The starting design is an antibody Fv that has no confident pose on its target, a bacterial metal-binding protein or possibly one domain of it.

Target: MDTSNPNGRSDDGKLPTVDPVSSDQPEIHGHEVMRMMVESGQAYDADSLQTAVIERFGVTARFCTCSASGMTAAELVVFLDQRGKLTPTDGGFTTTPDKICDH

Starting design: VH: EVQLVESGGGVVQPGGSLRLSCVASGFTFSSYSMNWVRQAPGKGLEWVAFVSRDGKLKYYAESVRGRFTISRDDSKNTVFLQMDSLRPEDTAIYYCAKSSKTSRRFVSGYYLDHWGQGTLVTVSS VL: QSALTQPASVSGSPGQSITISCTGTTSDNVSLLFVSWYQQHPGKAPKAIIFDVNKRPSGISNRFSGSKFGNTASLTISGLQAEDEADYYCAANYNLLPGLFGGGTKVTVL

The predicted pose of the binder on its target:
């Protein structure tokens, strides 16, 4: 029986599978998350970014970069911060298009 | 002062149904996500279901997907677990547990800071 | 099945320190970003004793400490006492979900 959340949006009462050892789904590159942040135009705090990422990509989504894979949303955000990809603002933090271009 | 009190457990035959309730007090119920965690006799803890604080996100363990439904009624400070098509492997103590947030600069983590005393569900022929 | 591996049992004598390991999959160290630990005495509900790797909830003795190195989290109980005899579970986050539990470790005080 299919247990994944196929569209990654609000759950309509069906459960995506929570199986941390199964990773058959395609990983989402961190650039997609940064692009989401840029396109939204909003500042984020820790809770709102993590929630936005999960709402956009699904609770079972895994994330990657050129140098890391298999990350949860929270782990990706820590990775991006450590690489200088998140910029503090008066309302929280953002990213910028020039920080995305290093593929 | 935080209290979580489960009820609705009992003995039921395979294929039967039960509805568990968990009444919360001592905190602002609508501000927190809620969970059900079960423990089969002599076994470890298994997370079962989650409902977000606004009730819009619901997640389930694979073992119960399609059979169990979590819900909440903030006017009654109560979280529910509707259990249908029960199987012998669902026999367990069912705990209600409250999520609590811990934040780092750019990320939040969660843990189960308060637990009820559990209600026993026995599924037996 | 649990993605977190704990030893089935650990024992020590009163006054000693013991350590319980909790290991994630070797290919995915990131599952331990936020680790919590729960103590469960026989017949009782679990109780949180460590969250966010190494933080203690209010009322938890400083004899309990947590750490992480690589894909392994550790709970250390120093000055072991008879009341520490219990089952101990680690848990990791999976996004919003706080309860990805290890298999549990029975602590015996000799």
């Amino acid at each position: 029986m299919d247990t994944s959340n196929p569209n990654g949006r609000s759950d309509d009462g069906k459960l995506p599978t929570v199986d941390p050892v199964s990773s058959d789904q395609p990983e989402i590159h961190g650039h997609e998350v940064m692009r989401m942040m840029v396109e939204s135009g909003q500042a984020y705090d820790a809770d709102s970014l993590q929630t936005a990422v999960i709402e956009r990509f699904g609770v079972t989504a895994r994330f990657c970069t050129c140098s890391a894979s298999g990350m949860t949303a929270a782990e990706l955000v820590v990775f991006l911060d450590q690489r200088g990809k998140l910029t503090p603002t008066d309302g929280g933090f953002t990213t910028t298009p020039d920080k995305i271009c290093d593929h | 002062e935080v209290q979580l009190v489960e009820s609705g457990g009992g003995v039921v035959q395979p294929g039967g149904s039960l509805r568990l309730s968990c009444v919360a007090s001592g905190f602002t119920f609508s501000s927190y996500s809620m969970n059900w965690v079960r423990q089969a006799p002599g076994k470890g803890l298994e997370w079962v279901a989650f409902v977000s604080r606004d009730g819009k996100l619901k997640y389930y363990a694979e073992s119960v997907r399609g059979r169990f439904t979590i819900s909440r009624d903030d006017s009654k400070n109560t979280v529910f677990l509707q259990m249908d098509s029960l199987r012998p492997e669902d026999t367990a103590i069912y705990y209600c547990a409250k999520s609590s947030k811990t934040s780092r600069r750019f990320v939040s983590g969660y843990y189960l800071d308060h637990w009820g005393q559990g209600t026993l569900v026995t599924v037996s022929s | 099945q649990s993605a977190l591996t704990q030893p089935a049992s650990v024992s020590g004598s009163p006054g000693q320190s013991i350590t319980i390991s909790c290991t994630g999959t070797t290919s995915d160290n990131v599952s331990l970003l936020f680790v919590s630990w729960y103590q469960q005495h026989p017949g009782k509900a679990p109780k949180a004793i460590i969250f966010d790797v190494n933080k203690r909830p209010s009322g938890i003795s400083n004899r309990f400490s947590g750490s992480k190195f690589g894909n392994t989290a550790s709970l250390t109980i120093s000055g072991l006492q008879a009341e520490d005899e219990a089952d101990y579970y680690c848990a990791a986050n999976y996004n919003l979900l706080p309860g990805l539990f290890g298999g549990g470790t029975k602590v015996t005080v000799l």

All structures are predictions, and effects on binding are judged from those models rather than measured. Binder residues are marked HC (heavy chain) or LC (light chain) and numbered sequentially along each chain; unmarked residues belong to the target.

Q: What do HC S99V and HC S103I, both in CDR-H3, do to the starting design?

A: Computed binding goes up, and this mutant becomes the current lead. A pose emerges in which HC Ile103 grazes Ala46, while HC Val99 makes no steady contact. The added hydrophobic bulk may help settle the loop, but neither mutation can be credited alone.

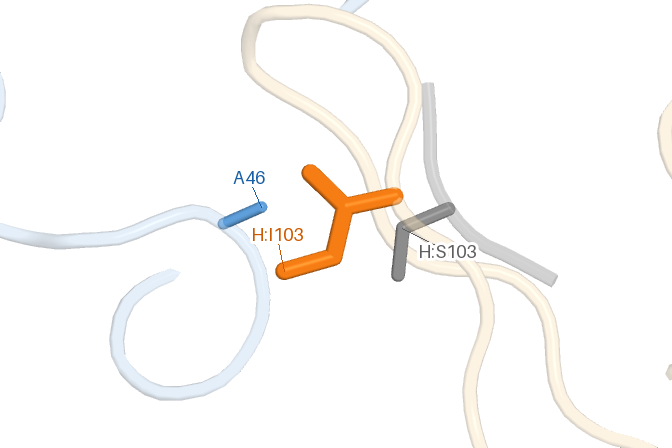
HC S103I beside Ala46, with the old side chain gray, the new one orange and target residues blue. In every panel, a dashed line is a polar contact in that particular model; the text goes by what most predictions agree on, which may be fewer bonds.

Q: How does the current lead respond to LC S31N in CDR-L1 with LC N95M in CDR-L3?

A: A large loss is predicted, and no reliable pose remains. LC Ser31 normally hydrogen-bonds to Glu75, while LC Asn95 lies against Ile54 and hydrogen-bonds to the backbone of Val59 and Ala73. Methionine cannot replace that amide, though the longer LC Asn31 may also contribute.

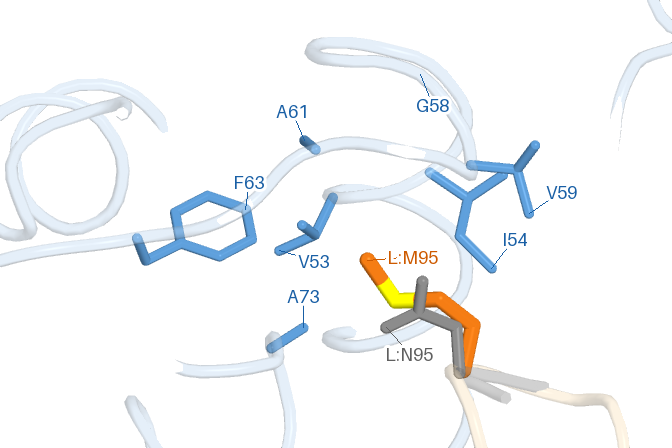
LC N95M near Ile54, Val59, Ala61 and Ala73.

Q: What about LC N29M in CDR-L1 with LC Y94V in CDR-L3?

A: Computed binding goes down. LC Asn29 rests on Arg62 and LC Tyr94 on Val59, whereas their nonpolar replacements meet Val21 and Val18, respectively. The binder shifts, parting HC Leu57 from Glu55 and HC Phe106 from Pro88, losses that may outweigh the new packing.

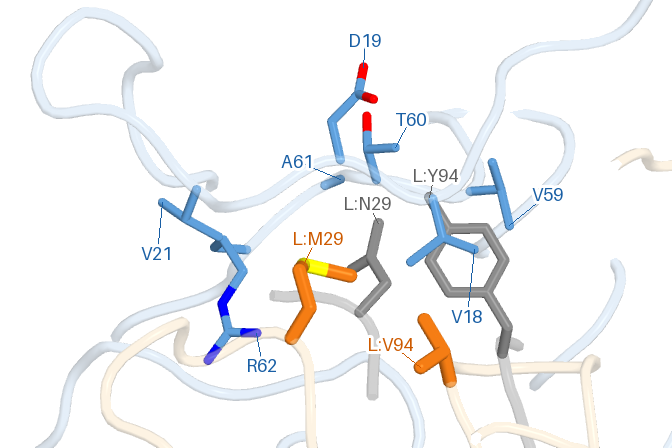
LC N29M and LC Y94V near Val18, Val21, Val59 and Arg62.

Q: What happens with HC L57F in CDR-H2 and HC R105S in CDR-H3?

A: This mutant is expected to be a much weaker binder. In the current lead, HC Leu57 leans on Glu55 and HC Arg105 forms a salt bridge with Asp81. With a bulky ring at one site and no charge at the other, the model finds no dependable placement.

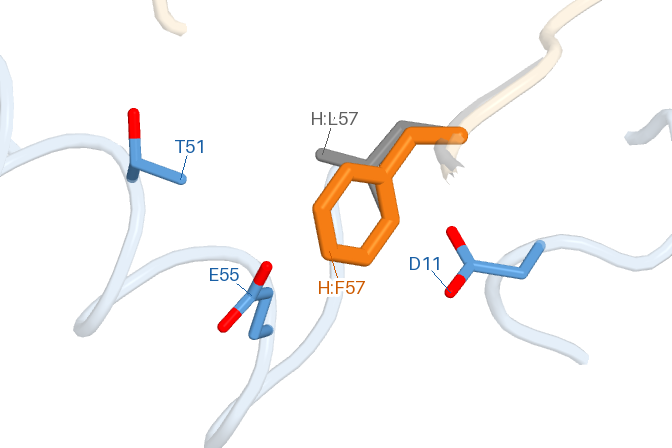
HC L57F near Thr51 and Glu55, with the mutant laid onto the earlier design's pose.

Q: How does LC S31T fare with LC L96Y in CDR-L3?

A: The pair is predicted to be severely damaging, leaving the pose uncertain. LC Ser31 ordinarily bonds to Glu75, and LC Leu96 sits against Ile54. Threonine keeps a hydroxyl but adds a methyl, and tyrosine is much larger than leucine, so either might crowd its helix.

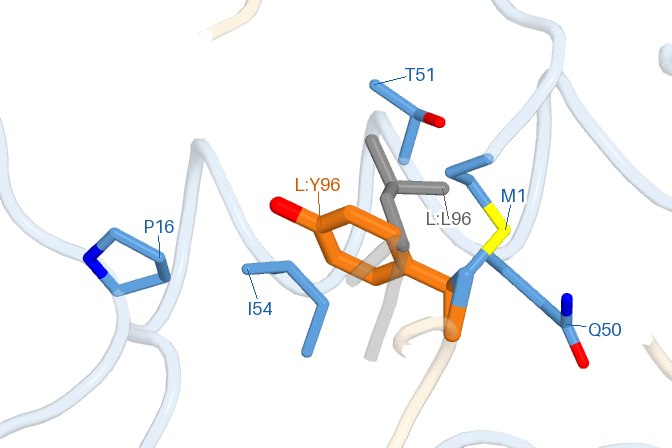
LC L96Y near Gln50, Thr51 and Ile54.

Q: What does HC R105Y do alone?

A: Computed binding goes down sharply, and the pose is no longer defined. Tyrosine is large but neutral, so it cannot reproduce the HC Arg105 salt bridge with Asp81. This single mutation suggests that the charge pair anchors CDR-H3.

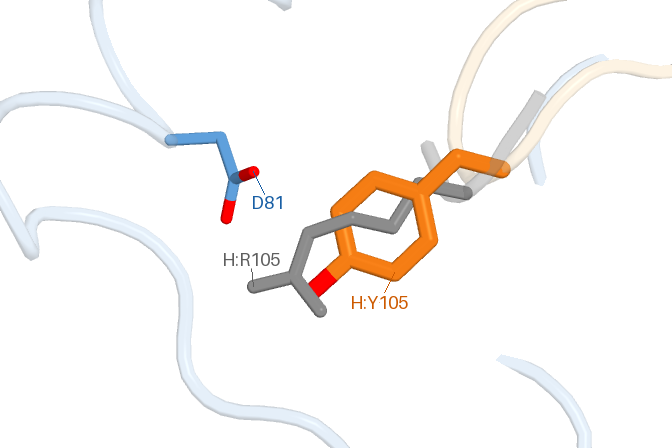
HC R105Y beside Asp81.

Q: What follows from LC V30G in CDR-L1 and LC L97I in CDR-L3?

A: They are predicted to be tolerated, with no real change, and are not kept. LC position 30 has no steady contact either way, and LC Ile97 covers Val59 as the similarly hydrophobic leucine does. A shift adds hydrogen bonds from LC Tyr94 and LC Asn95 to the backbone of Thr60 and Ala61, respectively, without evident benefit.

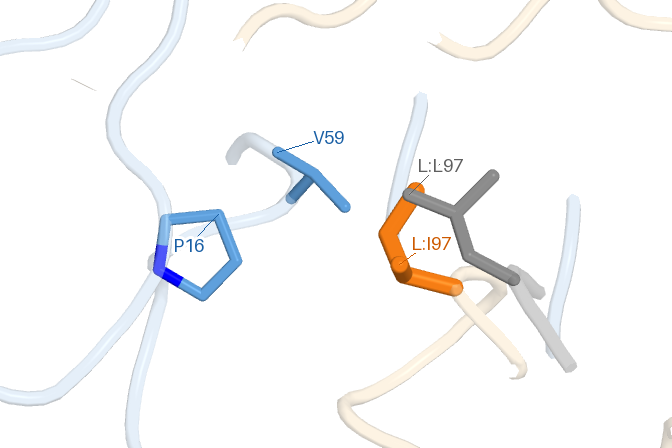
LC L97I near Pro16 and Val59.

Q: What is the effect of LC L33Y in CDR-L1 with LC L96F?

A: They are expected to hurt badly, and the binder has no clear placement. LC Leu33 and LC Leu96 normally fit against Ala74 and Ile54, respectively. Aromatic rings may be too bulky for these helix surfaces, although either could be responsible.

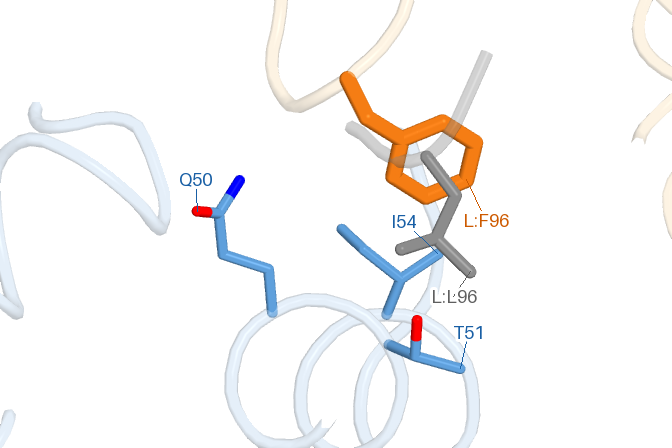
LC L96F near Gln50, Thr51 and Ile54.

Q: And LC Y94E by itself?

A: This is a predicted gain, and the mutant becomes the current lead. Where LC Tyr94 touches Val59, glutamate instead meets Val18 and forms a salt bridge with Arg62. The pose adjusts, adding hydrogen bonds from the LC Asn29 backbone to Arg62 and from LC Asn95 to the Ala61 backbone. Giving the target's arginine a polar partner plausibly explains the gain.

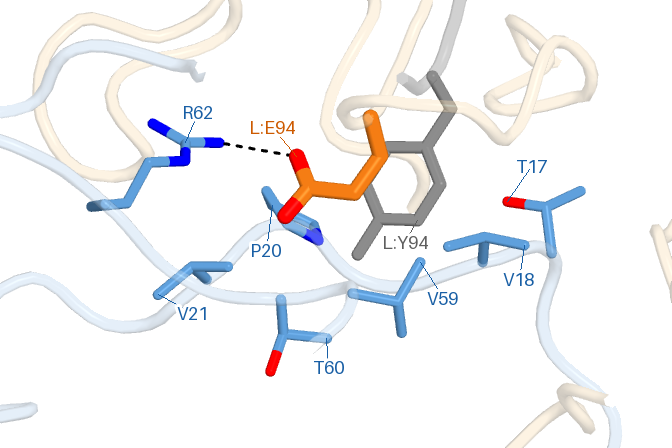
LC Y94E near Val18, Val59 and Arg62.

Q: What happens with LC N95D, next door?

A: It is expected to hurt greatly. LC Asn95 hydrogen-bonds to the backbone of Val59, Ala61 and Ala73, but aspartate, despite its similar shape, lacks the amide's donor hydrogens. The binder adopts a different pose, where LC Asp95 bonds through its backbone to Gln50 and sits near the like charge of Asp47.

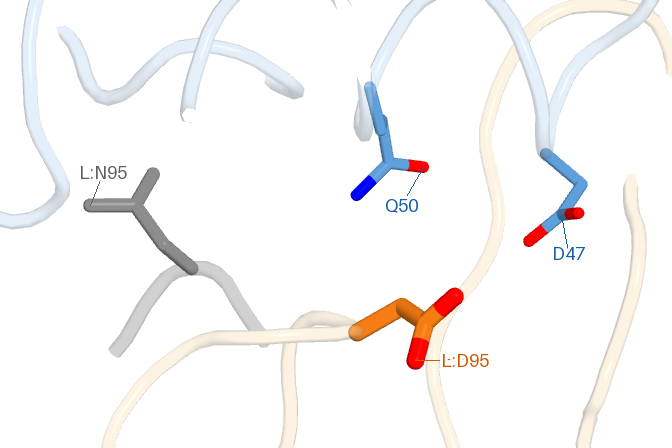
LC N95D near Asp47 and Gln50, with the old binder laid onto the new pose.

Q: How do HC R105P and LC L96N perform together?

A: The model predicts a heavy loss. HC Arg105 gives up its Asp81 salt bridge, and LC Leu96 its nonpolar contact with Gln50, Thr51 and Ile54. In a different pose, HC Pro105 meets Ala46 and Phe93, while LC Asn96 bonds to the backbone of Val59, Ala61 and Ala73, the former partners of LC Asn95. These contacts apparently cannot compensate.

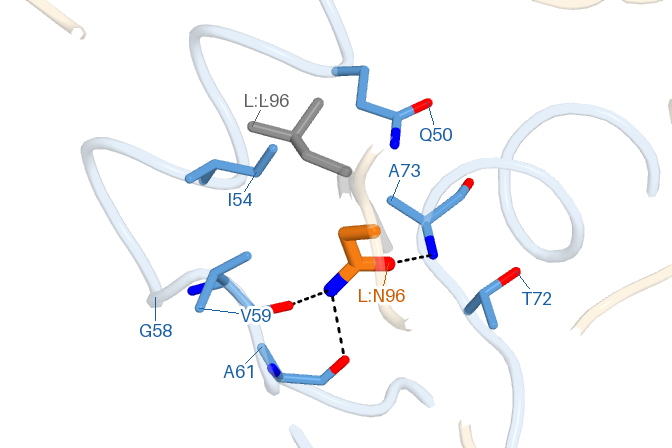
LC L96N near Gln50, Ile54, Val59, Ala61 and Ala73.

Q: What comes of HC Y32H in CDR-H1 with LC E94N?

A: The mutant is expected to be a stronger binder and becomes the current lead. LC Asn94 replaces the Arg62 salt bridge with a hydrogen bond, while HC position 32 has no steady contact before or after. The pose shifts, bringing HC Tyr110 onto Gln50 and breaking the LC Asn29 bond to Arg62. Charge seems unnecessary at LC position 94, but the contacts do not reveal which mutation helps.

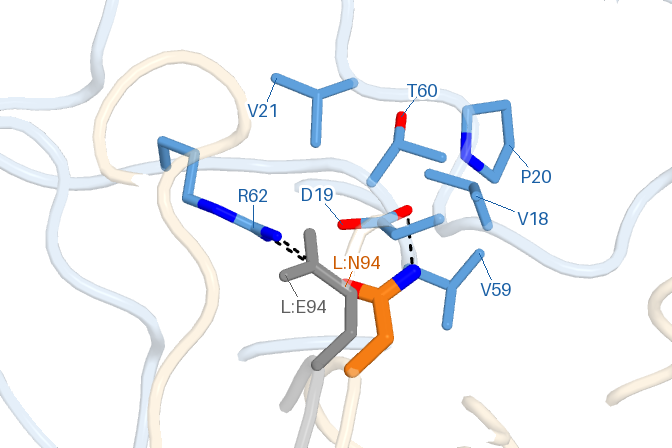
LC E94N near Val18, Val59 and Arg62.

Q: How does HC I103R fare with LC F34S in CDR-L1?

A: Computed binding goes down steeply, with no trustworthy pose. HC Ile103 normally rests on Ala46, a poor partner for a long, charged side chain. LC Phe34 only brushes Ala74, but its ring may support the binder's own loops, so either mutation could matter.

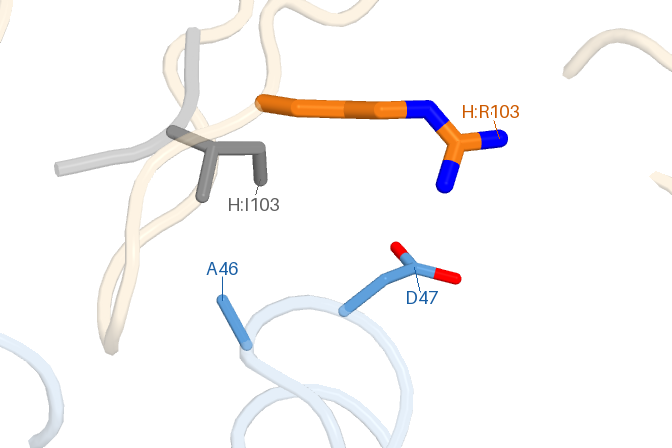
HC I103R near Ala46 and Asp47.

Q: What does HC L57R do?

A: It is predicted to be highly damaging. Arginine turns the leucine's packing on Glu55 into a salt bridge, but the binder shifts: HC Ile103 leaves Ala46, HC Ser108 leaves Asp47 and HC Tyr110 leaves Gln50. The new charge pair seems to come at the expense of CDR-H3's fit along that helix.

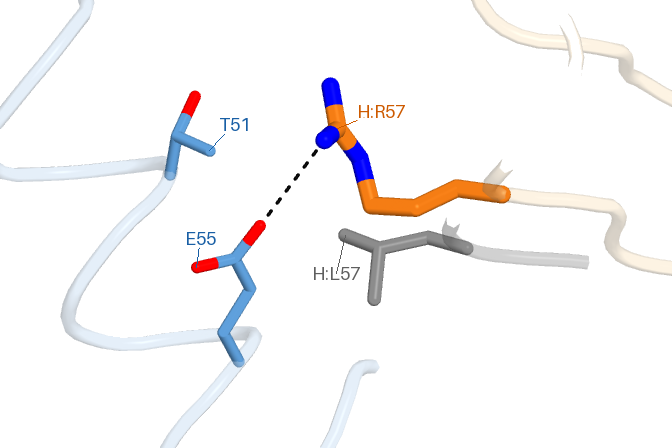
HC L57R near Thr51 and Glu55.

Q: What about HC S33D in CDR-H1 with LC N54S in CDR-L2?

A: Computed binding stays about level, and the current lead is retained. Neither position touches the target steadily, before or after, which may explain the tolerance. The pose moves enough to separate HC Tyr110 from Gln50.

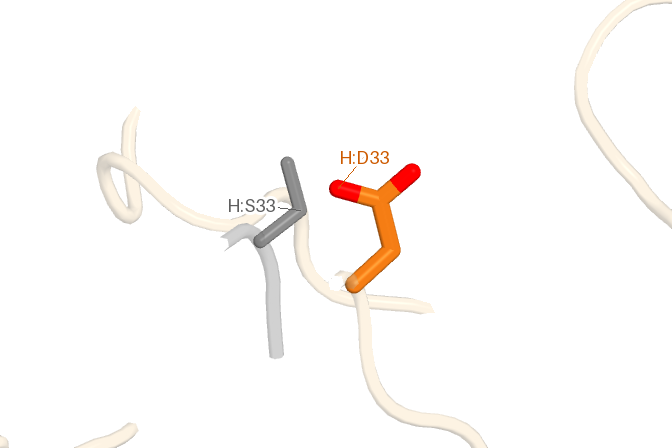
HC S33D, with no target residue close enough to be drawn.

Q: What is the result of HC S108Y in CDR-H3?

A: A far weaker binder is expected, without a settled pose. HC Ser108 nestles against Ala46 and Asp47, and its backbone hydrogen-bonds to Gln50. Such a close approach probably leaves no room for a tyrosine ring.

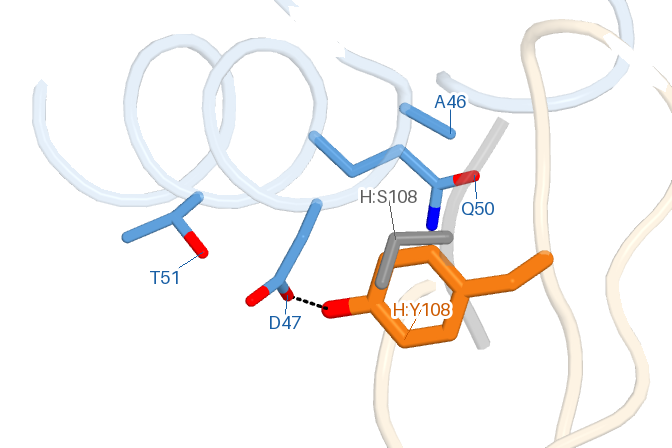
HC S108Y near Ala46, Asp47, Gln50 and Thr51.

Q: How do HC R53G in CDR-H2 and LC L96R fare?

A: Together they bring a large predicted loss. Glycine removes the HC Arg53 salt bridge with Asp47. LC Arg96 keeps the leucine's Ile54 contact and hydrogen-bonds to Thr51, but no longer lies on Gln50. As the binder shifts, HC Ser108 gains a bond to Asp47, yet both it and HC Ile103 leave Ala46, and HC Leu57 leaves Glu55. The overall fit to this helix appears looser.

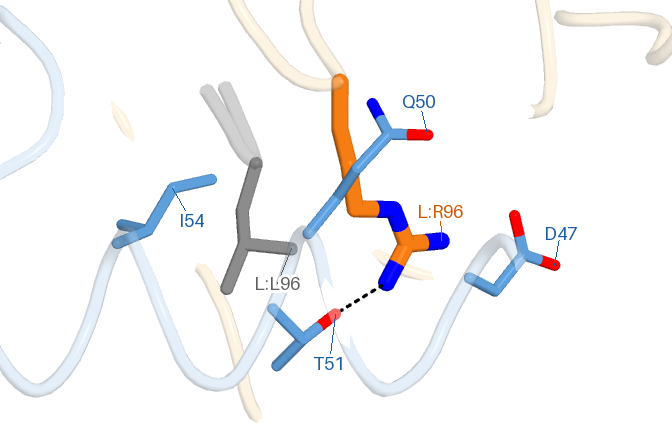
LC L96R near Asp47, Gln50, Thr51 and Ile54.

The best design carries HC Y32H, HC S99V, HC S103I and LC Y94N. It shows a large predicted gain over the start, with a moderately confident interface.

Final design: VH: EVQLVESGGGVVQPGGSLRLSCVASGFTFSSHSMNWVRQAPGKGLEWVAFVSRDGKLKYYAESVRGRFTISRDDSKNTVFLQMDSLRPEDTAIYYCAKVSKTIRRFVSGYYLDHWGQGTLVTVSS VL: QSALTQPASVSGSPGQSITISCTGTTSDNVSLLFVSWYQQHPGKAPKAIIFDVNKRPSGISNRFSGSKFGNTASLTISGLQAEDEADYYCAANNNLLPGLFGGGTKVTVL

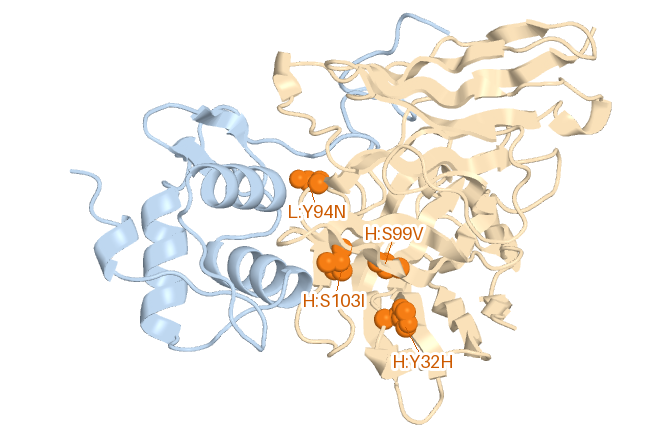
The whole final complex, with the target pale blue, the binder pale orange and side chains that differ from the start as orange spheres.

The predictions favor positive charges facing the target's helical aspartates: HC Arg105 at Asp81, and HC Arg53 and HC Lys101 at Asp47. They also favor a small residue at HC Ser108, an amide at LC Asn95 to bond with the target backbone, and a polar partner for Arg62 at LC position 94. LC Ser31 and HC Tyr110 add hydrogen bonds to Glu75 and Asp47.

Aliphatic side chains supply much of the modelled packing: HC Leu57 on Glu55, HC Ile103 on Ala46, LC Leu33 on Ala74, LC Leu96 on Ile54, and leucine or isoleucine at LC position 97 on Val59. HC Phe106 covers Leu86, Pro88 and Phe93, and HC Val107 covers Ala74, Val77 and Val78, though neither is varied here.

Single mutations argue against tyrosine at HC positions 105 and 108, aspartate at LC position 95 and arginine at HC position 57. Paired mutations suggest, less directly, avoiding aromatic or polar replacements for LC Leu96. A new salt bridge is not expected to help if it costs the surrounding fit.